# Reading a nanobody interface on an ABM domain protein

The surface this nanobody covers is a patch of helix, strand and loop, where glutamates lie among hydrophobic side chains. It belongs to an ABM domain-containing protein from an unclassified Methylophaga. All structures here, and all verdicts on binding, come from computation rather than measurement.

Target, possibly one domain of the protein: MNKTDYVIDVAVFTVKEEFVAQLPTIRADLRQALKGFSGFLGLESLSPIGDSRIFVDLAKWDTMESVKVVAQAFESGDERFLPLMEAVEELNFMGYFQP

Starting nanobody: QVQLQESGGGLVQAGGSLRLSCAASGSSFIIPSMGWYRQAPGKEREQVAGIFWTGRTEYADSVKGRFTISRDNDTVYLQMNSLKPEDTAVYYCAAKAVPRGYSGDPPLYWGQGTQVTVSS

Numbering is sequential along each chain, not by an antibody scheme. Each round makes replacements in the parent sequence, the best nanobody so far.

## Round 1

Q: Keep, cut or indifferent: threonine 54 to isoleucine with proline 106 to leucine?

A: Cut; predicted binding worsens sharply. In the parent, Thr54 of CDR2 hydrogen-bonds to target Glu75 and touches Phe74, Leu91 and Met94, while Pro106 of CDR3 rests on target Gly77. Isoleucine lacks the hydroxyl, but the variant has no reliable placement to show whether that matters.

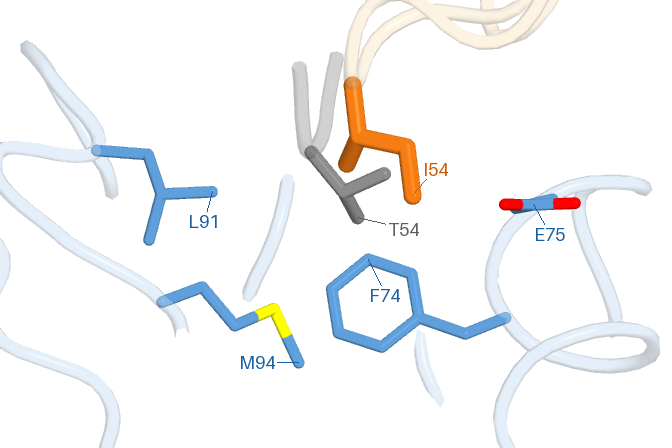
Threonine 54 to isoleucine beside target Phe74, Glu75, Leu91 and Met94, with the old side chain gray, the new orange and target residues blue. Only one of the repeated predictions is pictured each time, with dashes for its possible hydrogen bonds; the text follows the consensus of the predictions, so the two can differ.

## Round 2

Q: Good or bad for binding: tryptophan 53 to phenylalanine with glycine 104 to aspartate?

A: Very bad, by prediction, and the binding mode becomes uncertain. The parent's Trp53 hydrogen-bonds to the backbone of target Phe74 and lies against Met85, Val88 and Leu91. Phenylalanine is smaller and lacks the ring NH. Gly104's backbone bonds to target Glu79, which could repel aspartate.

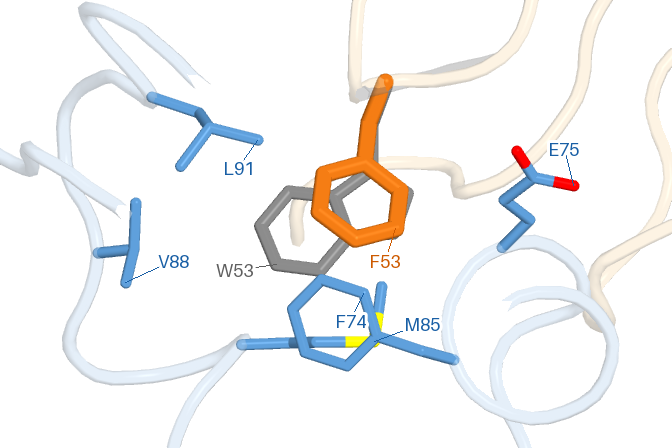
Tryptophan 53 to phenylalanine, overlaid on the parent's pose, with target Phe74, Met85, Val88 and Leu91.

## Round 3

Q: How would arginine 56 to histidine with glycine 104 to phenylalanine change the interaction?

A: It is predicted to weaken it. Arg56 of CDR2 forms a salt bridge with target Glu75, which the shorter, mostly neutral histidine is unlikely to match. Phenylalanine may also strain the loop at 104. No dependable structure separates these possibilities.

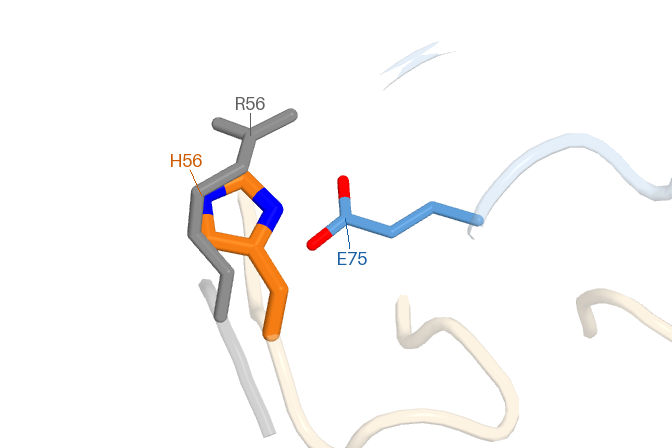
Arginine 56 to histidine near target Glu75.

## Round 4

Q: Do phenylalanine 52 to valine and glycine 104 to asparagine make a weaker or stronger partner?

A: Weaker, the model suggests, with no clear placement. Phe52 lies against target Glu75, and valine offers less surface. Gly104 has now been replaced in three losing variants, though never alone.

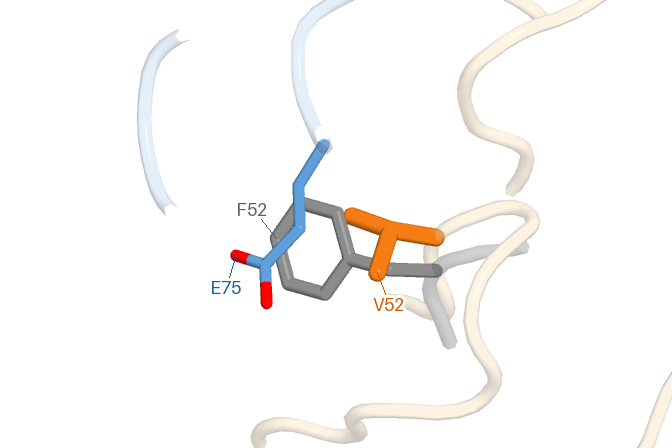
Phenylalanine 52 to valine near target Glu75.

## Round 5

Q: True or false: phenylalanine 29 to leucine with threonine 54 to phenylalanine would favor binding.

A: False; the pair is predicted to disfavor it strongly. Phe29 of CDR1 covers target Leu82, Met85 and Glu86, and leucine may cover less. A rigid ring at 54 might crowd the target near Phe74, but the variant's position is too uncertain to tell.

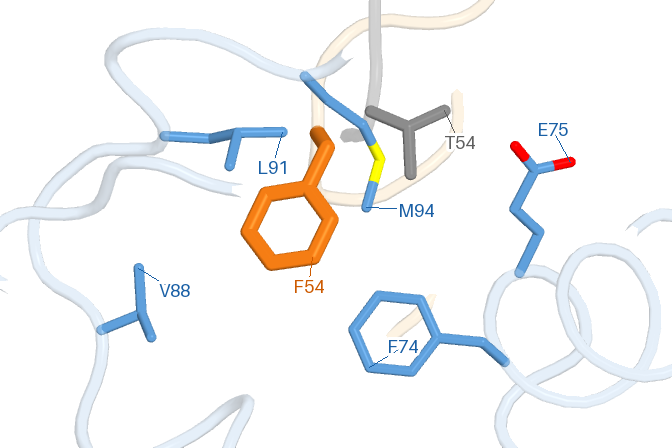
Threonine 54 to phenylalanine among target Phe74, Glu75, Leu91 and Met94.

## Round 6

Q: Is binding diminished by proline 32 to leucine, serine 103 to lysine and proline 106 to arginine?

A: No; predicted binding is enhanced, and this becomes the parent sequence. Leu32 keeps proline's contacts with target Ser76, Gly77 and Met85. Lys103, like serine, only grazes target Glu79. Arg106 hydrogen-bonds to the backbone of target Gly77, which proline merely touched. Elsewhere, the nanobody's Ile30 gains target Leu82 and Glu86, while Phe29, Trp53 and Thr54 lose some packing. Positive charge plausibly suits this acidic surface, but the replacements share the credit.

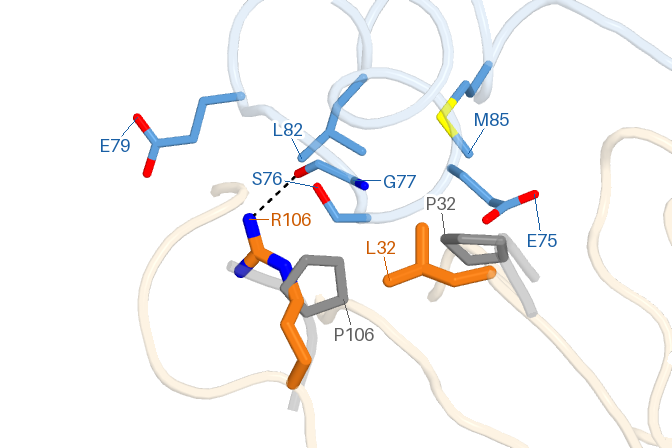
Proline 32 to leucine and proline 106 to arginine around target Ser76, Gly77 and Met85.

## Round 7

Q: What is the call on isoleucine 31 to valine, phenylalanine 52 to aspartate and valine 98 to glycine?

A: Cut; modelled binding falls steeply, leaving no trustworthy arrangement. In the parent, Ile31 has no lasting target contact and Val98 just brushes target Leu82. Aspartate at 52, placing like charge beside target Glu75, is a natural suspect.

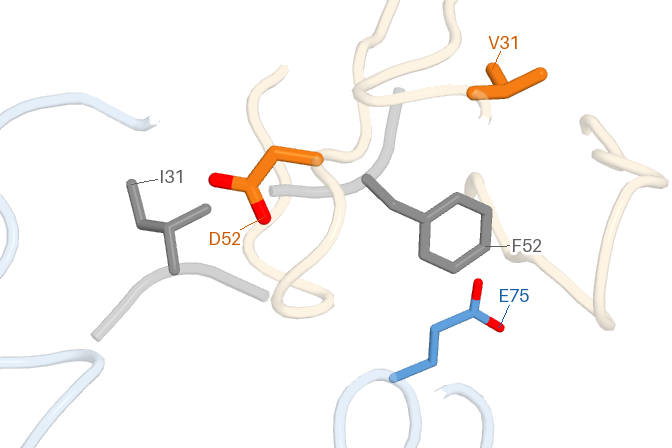
Phenylalanine 52 to aspartate and isoleucine 31 to valine, with target Glu75.

## Round 8

Q: Is arginine 56 to lysine good or bad for binding?

A: Bad, as computed. The salt bridge to target Glu75 survives, and Thr54 gains packing against target Leu91. However, Phe52 loses target Glu75 and Trp53 loses target Leu91. Charge alone seems insufficient; arginine's broad, flat tip may help seat the loop.

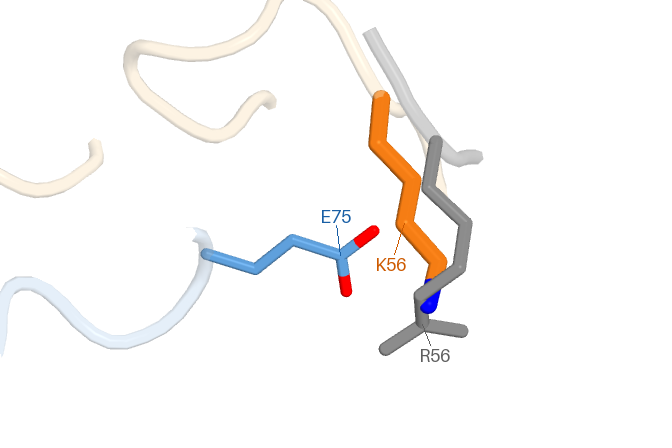
Arginine 56 to lysine beside target Glu75.

## Round 9

Q: How would leucine 32 to valine with threonine 54 to methionine affect the interaction?

A: It is expected to strengthen it, and both replacements enter the parent sequence. Val32 keeps target Gly77 and Met85 but loses Ser76. Where Thr54 only skimmed target Glu75 and Leu91, Met54 settles against Phe74 and Met94. Trp53 gains target Val88 but loses its backbone hydrogen bond. Methionine's flexible, unbranched chain may fit where isoleucine and phenylalanine do not, though neither was tried alone.

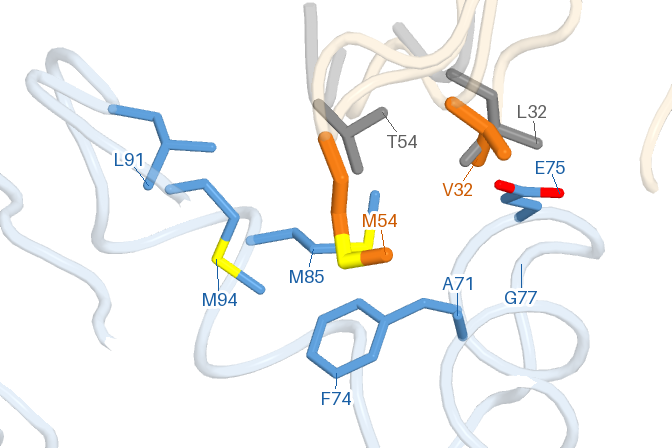
Leucine 32 to valine and threonine 54 to methionine, with target Phe74, Gly77, Met85 and Met94.

## Round 10

Q: Does phenylalanine 52 to tyrosine give a weaker or stronger partner?

A: Apparently neither; predicted binding is about level, so Phe52 stays. Both rings lie against target Glu75, and the hydroxyl adds no new contact.

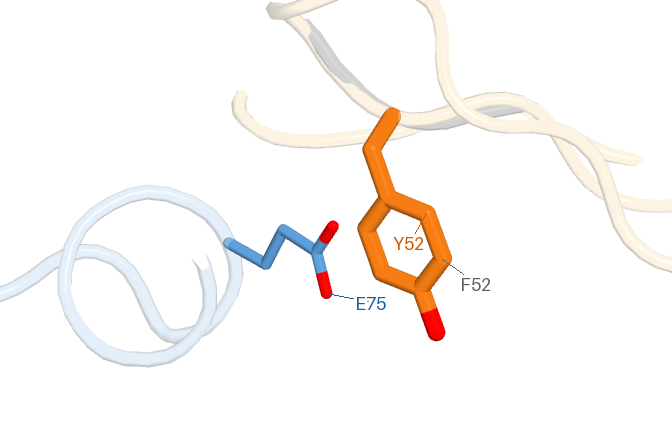
Phenylalanine 52 to tyrosine against target Glu75.

## Round 11

Q: True or false: phenylalanine 52 to tyrosine, tryptophan 53 to tyrosine and arginine 106 to tyrosine together favor binding.

A: False; predicted binding drops heavily, with no convincing placement. Tyr52 is tolerated alone, so suspicion falls on the others. Trp53 spans target Phe74, Met85, Val88 and Leu91, a hydrophobic patch that a smaller, hydroxyl-bearing ring may fill poorly. Replacing Arg106 removes a positive charge and risks the bond to target Gly77.

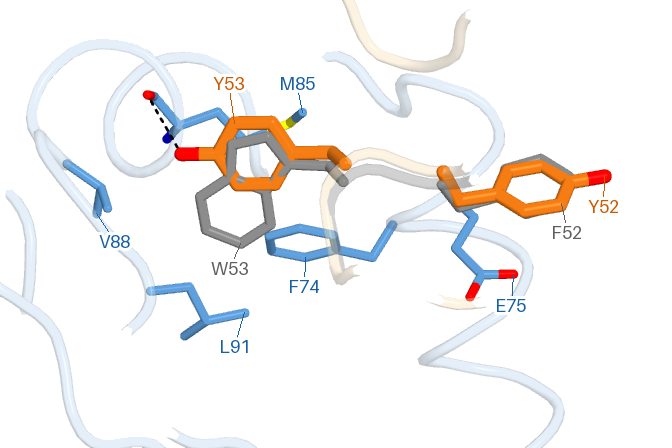
Tryptophan 53 to tyrosine and phenylalanine 52 to tyrosine near target Phe74, Glu75, Met85 and Leu91.

## Round 12

Q: Is binding diminished by isoleucine 30 to phenylalanine, tryptophan 53 to phenylalanine and arginine 100 to asparagine?

A: Yes, greatly, in the prediction. Ile30 nestles against target Leu82, Met85 and Glu86, where a ring may not fit. Arg100 forms a salt bridge with target Glu86 that neutral asparagine cannot, and Trp53 again shrinks. With the complex poorly defined, blame cannot be divided.

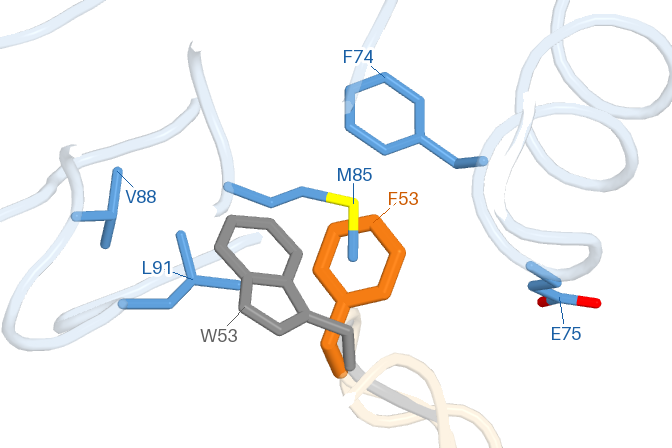
Tryptophan 53 to phenylalanine, superimposed on the parent's pose, with target Phe74, Met85, Val88 and Leu91.

## Round 13

Q: Keep, cut or indifferent: glycine 101 to tryptophan?

A: Cut; computed binding worsens. Neither residue touches the target consistently, so contacts do not explain this. CDR3 may need glycine's flexibility here.

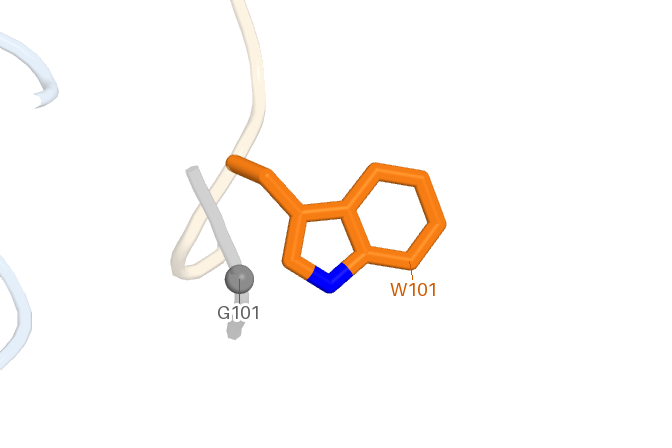
Glycine 101 to tryptophan, with the parent overlaid on the new pose and no target residue near enough to draw.

## Round 14

Q: Good or bad: phenylalanine 52 to methionine, arginine 56 to glutamate and arginine 106 to threonine?

A: Very bad for predicted binding. Met52 still touches target Glu75, but Glu56 loses the salt bridge and all stable target contact. Thr106 bonds to the backbone of target Ser76 instead of Gly77. Removing two positive charges and adding a negative one probably suits this acidic face badly.

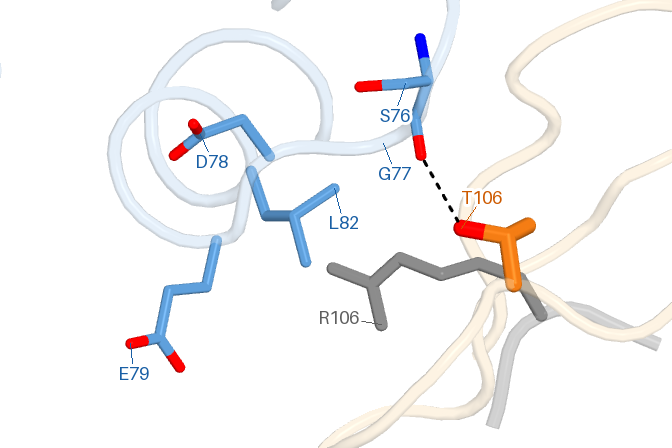
Arginine 106 to threonine near target Ser76, Gly77 and Glu79.

## Round 15

Q: How would valine 32 to arginine with arginine 100 to tyrosine change the interaction?

A: It is predicted to weaken it greatly, leaving the binding mode unresolved. Arginine at 32 brings bulk and charge where valine meets target Gly77 and the nonpolar Met85. Tyrosine cannot reproduce Arg100's salt bridge to target Glu86. Either could be responsible.

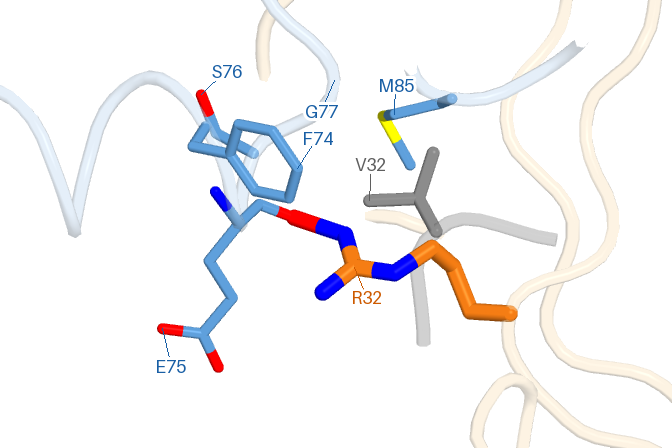
Valine 32 to arginine near target Gly77 and Met85.

## Round 16

Q: Is the valine 32 to leucine variant a weaker or stronger partner?

A: Stronger, the model indicates, and it is kept. Both residues touch target Gly77 and Met85, so leucine may simply fill the space better. This variant differs from the round 6 design only by Met54, which therefore earns the credit for round 9's predicted gain.

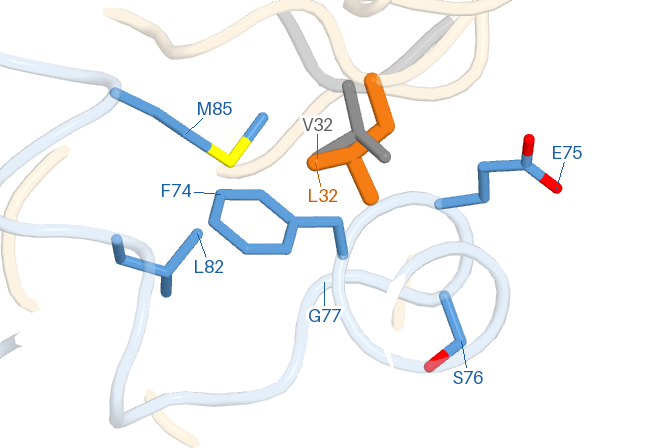
Valine 32 to leucine beside target Gly77 and Met85.

## What this target wants

The best design comes from round 16 and carries Leu32, Met54, Lys103 and Arg106. Its predicted binding is far better than the start's, and its modelled interface is moderately certain.

Final nanobody: QVQLQESGGGLVQAGGSLRLSCAASGSSFIILSMGWYRQAPGKEREQVAGIFWMGRTEYADSVKGRFTISRDNDTVYLQMNSLKPEDTAVYYCAAKAVPRGYKGDRPLYWGQGTQVTVSS

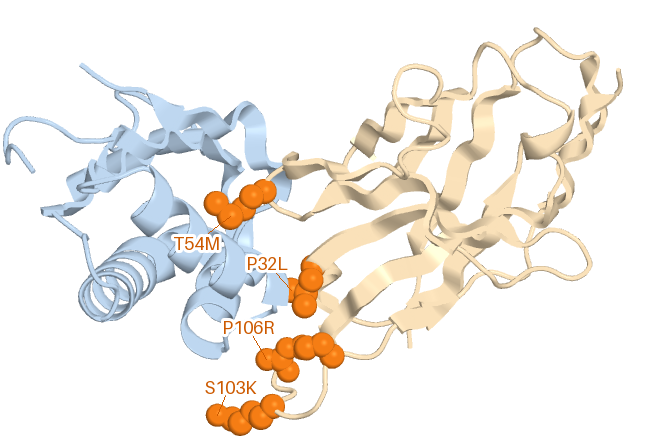
The final complex, with the target pale blue, the nanobody pale orange and side chains differing from the start as orange spheres.

The predictions favor a hydrophobic center. The nanobody's Trp53 covers target Met85, Val88 and Leu91, and flexible Met54 reaches target Phe74 and Met94. Ile30, Leu32 and Val98 cover the area around target Leu82 and Met85, with leucine preferred to valine at 32. Either phenylalanine or tyrosine serves at 52, against target Glu75.

Around that center they favor positive side chains: Arg56 for target Glu75, Arg100 for Glu86, Lys103 beside Glu79 and Arg106 at the Gly77 backbone.

They disfavor lysine at 56 and tryptophan at 101, each tested alone. Combined replacements also suggest avoiding acidic residues near the target's glutamates, smaller rings at 53, isoleucine or phenylalanine at 54, arginine at 32, and the loss of Arg100, Gly104 or Arg106.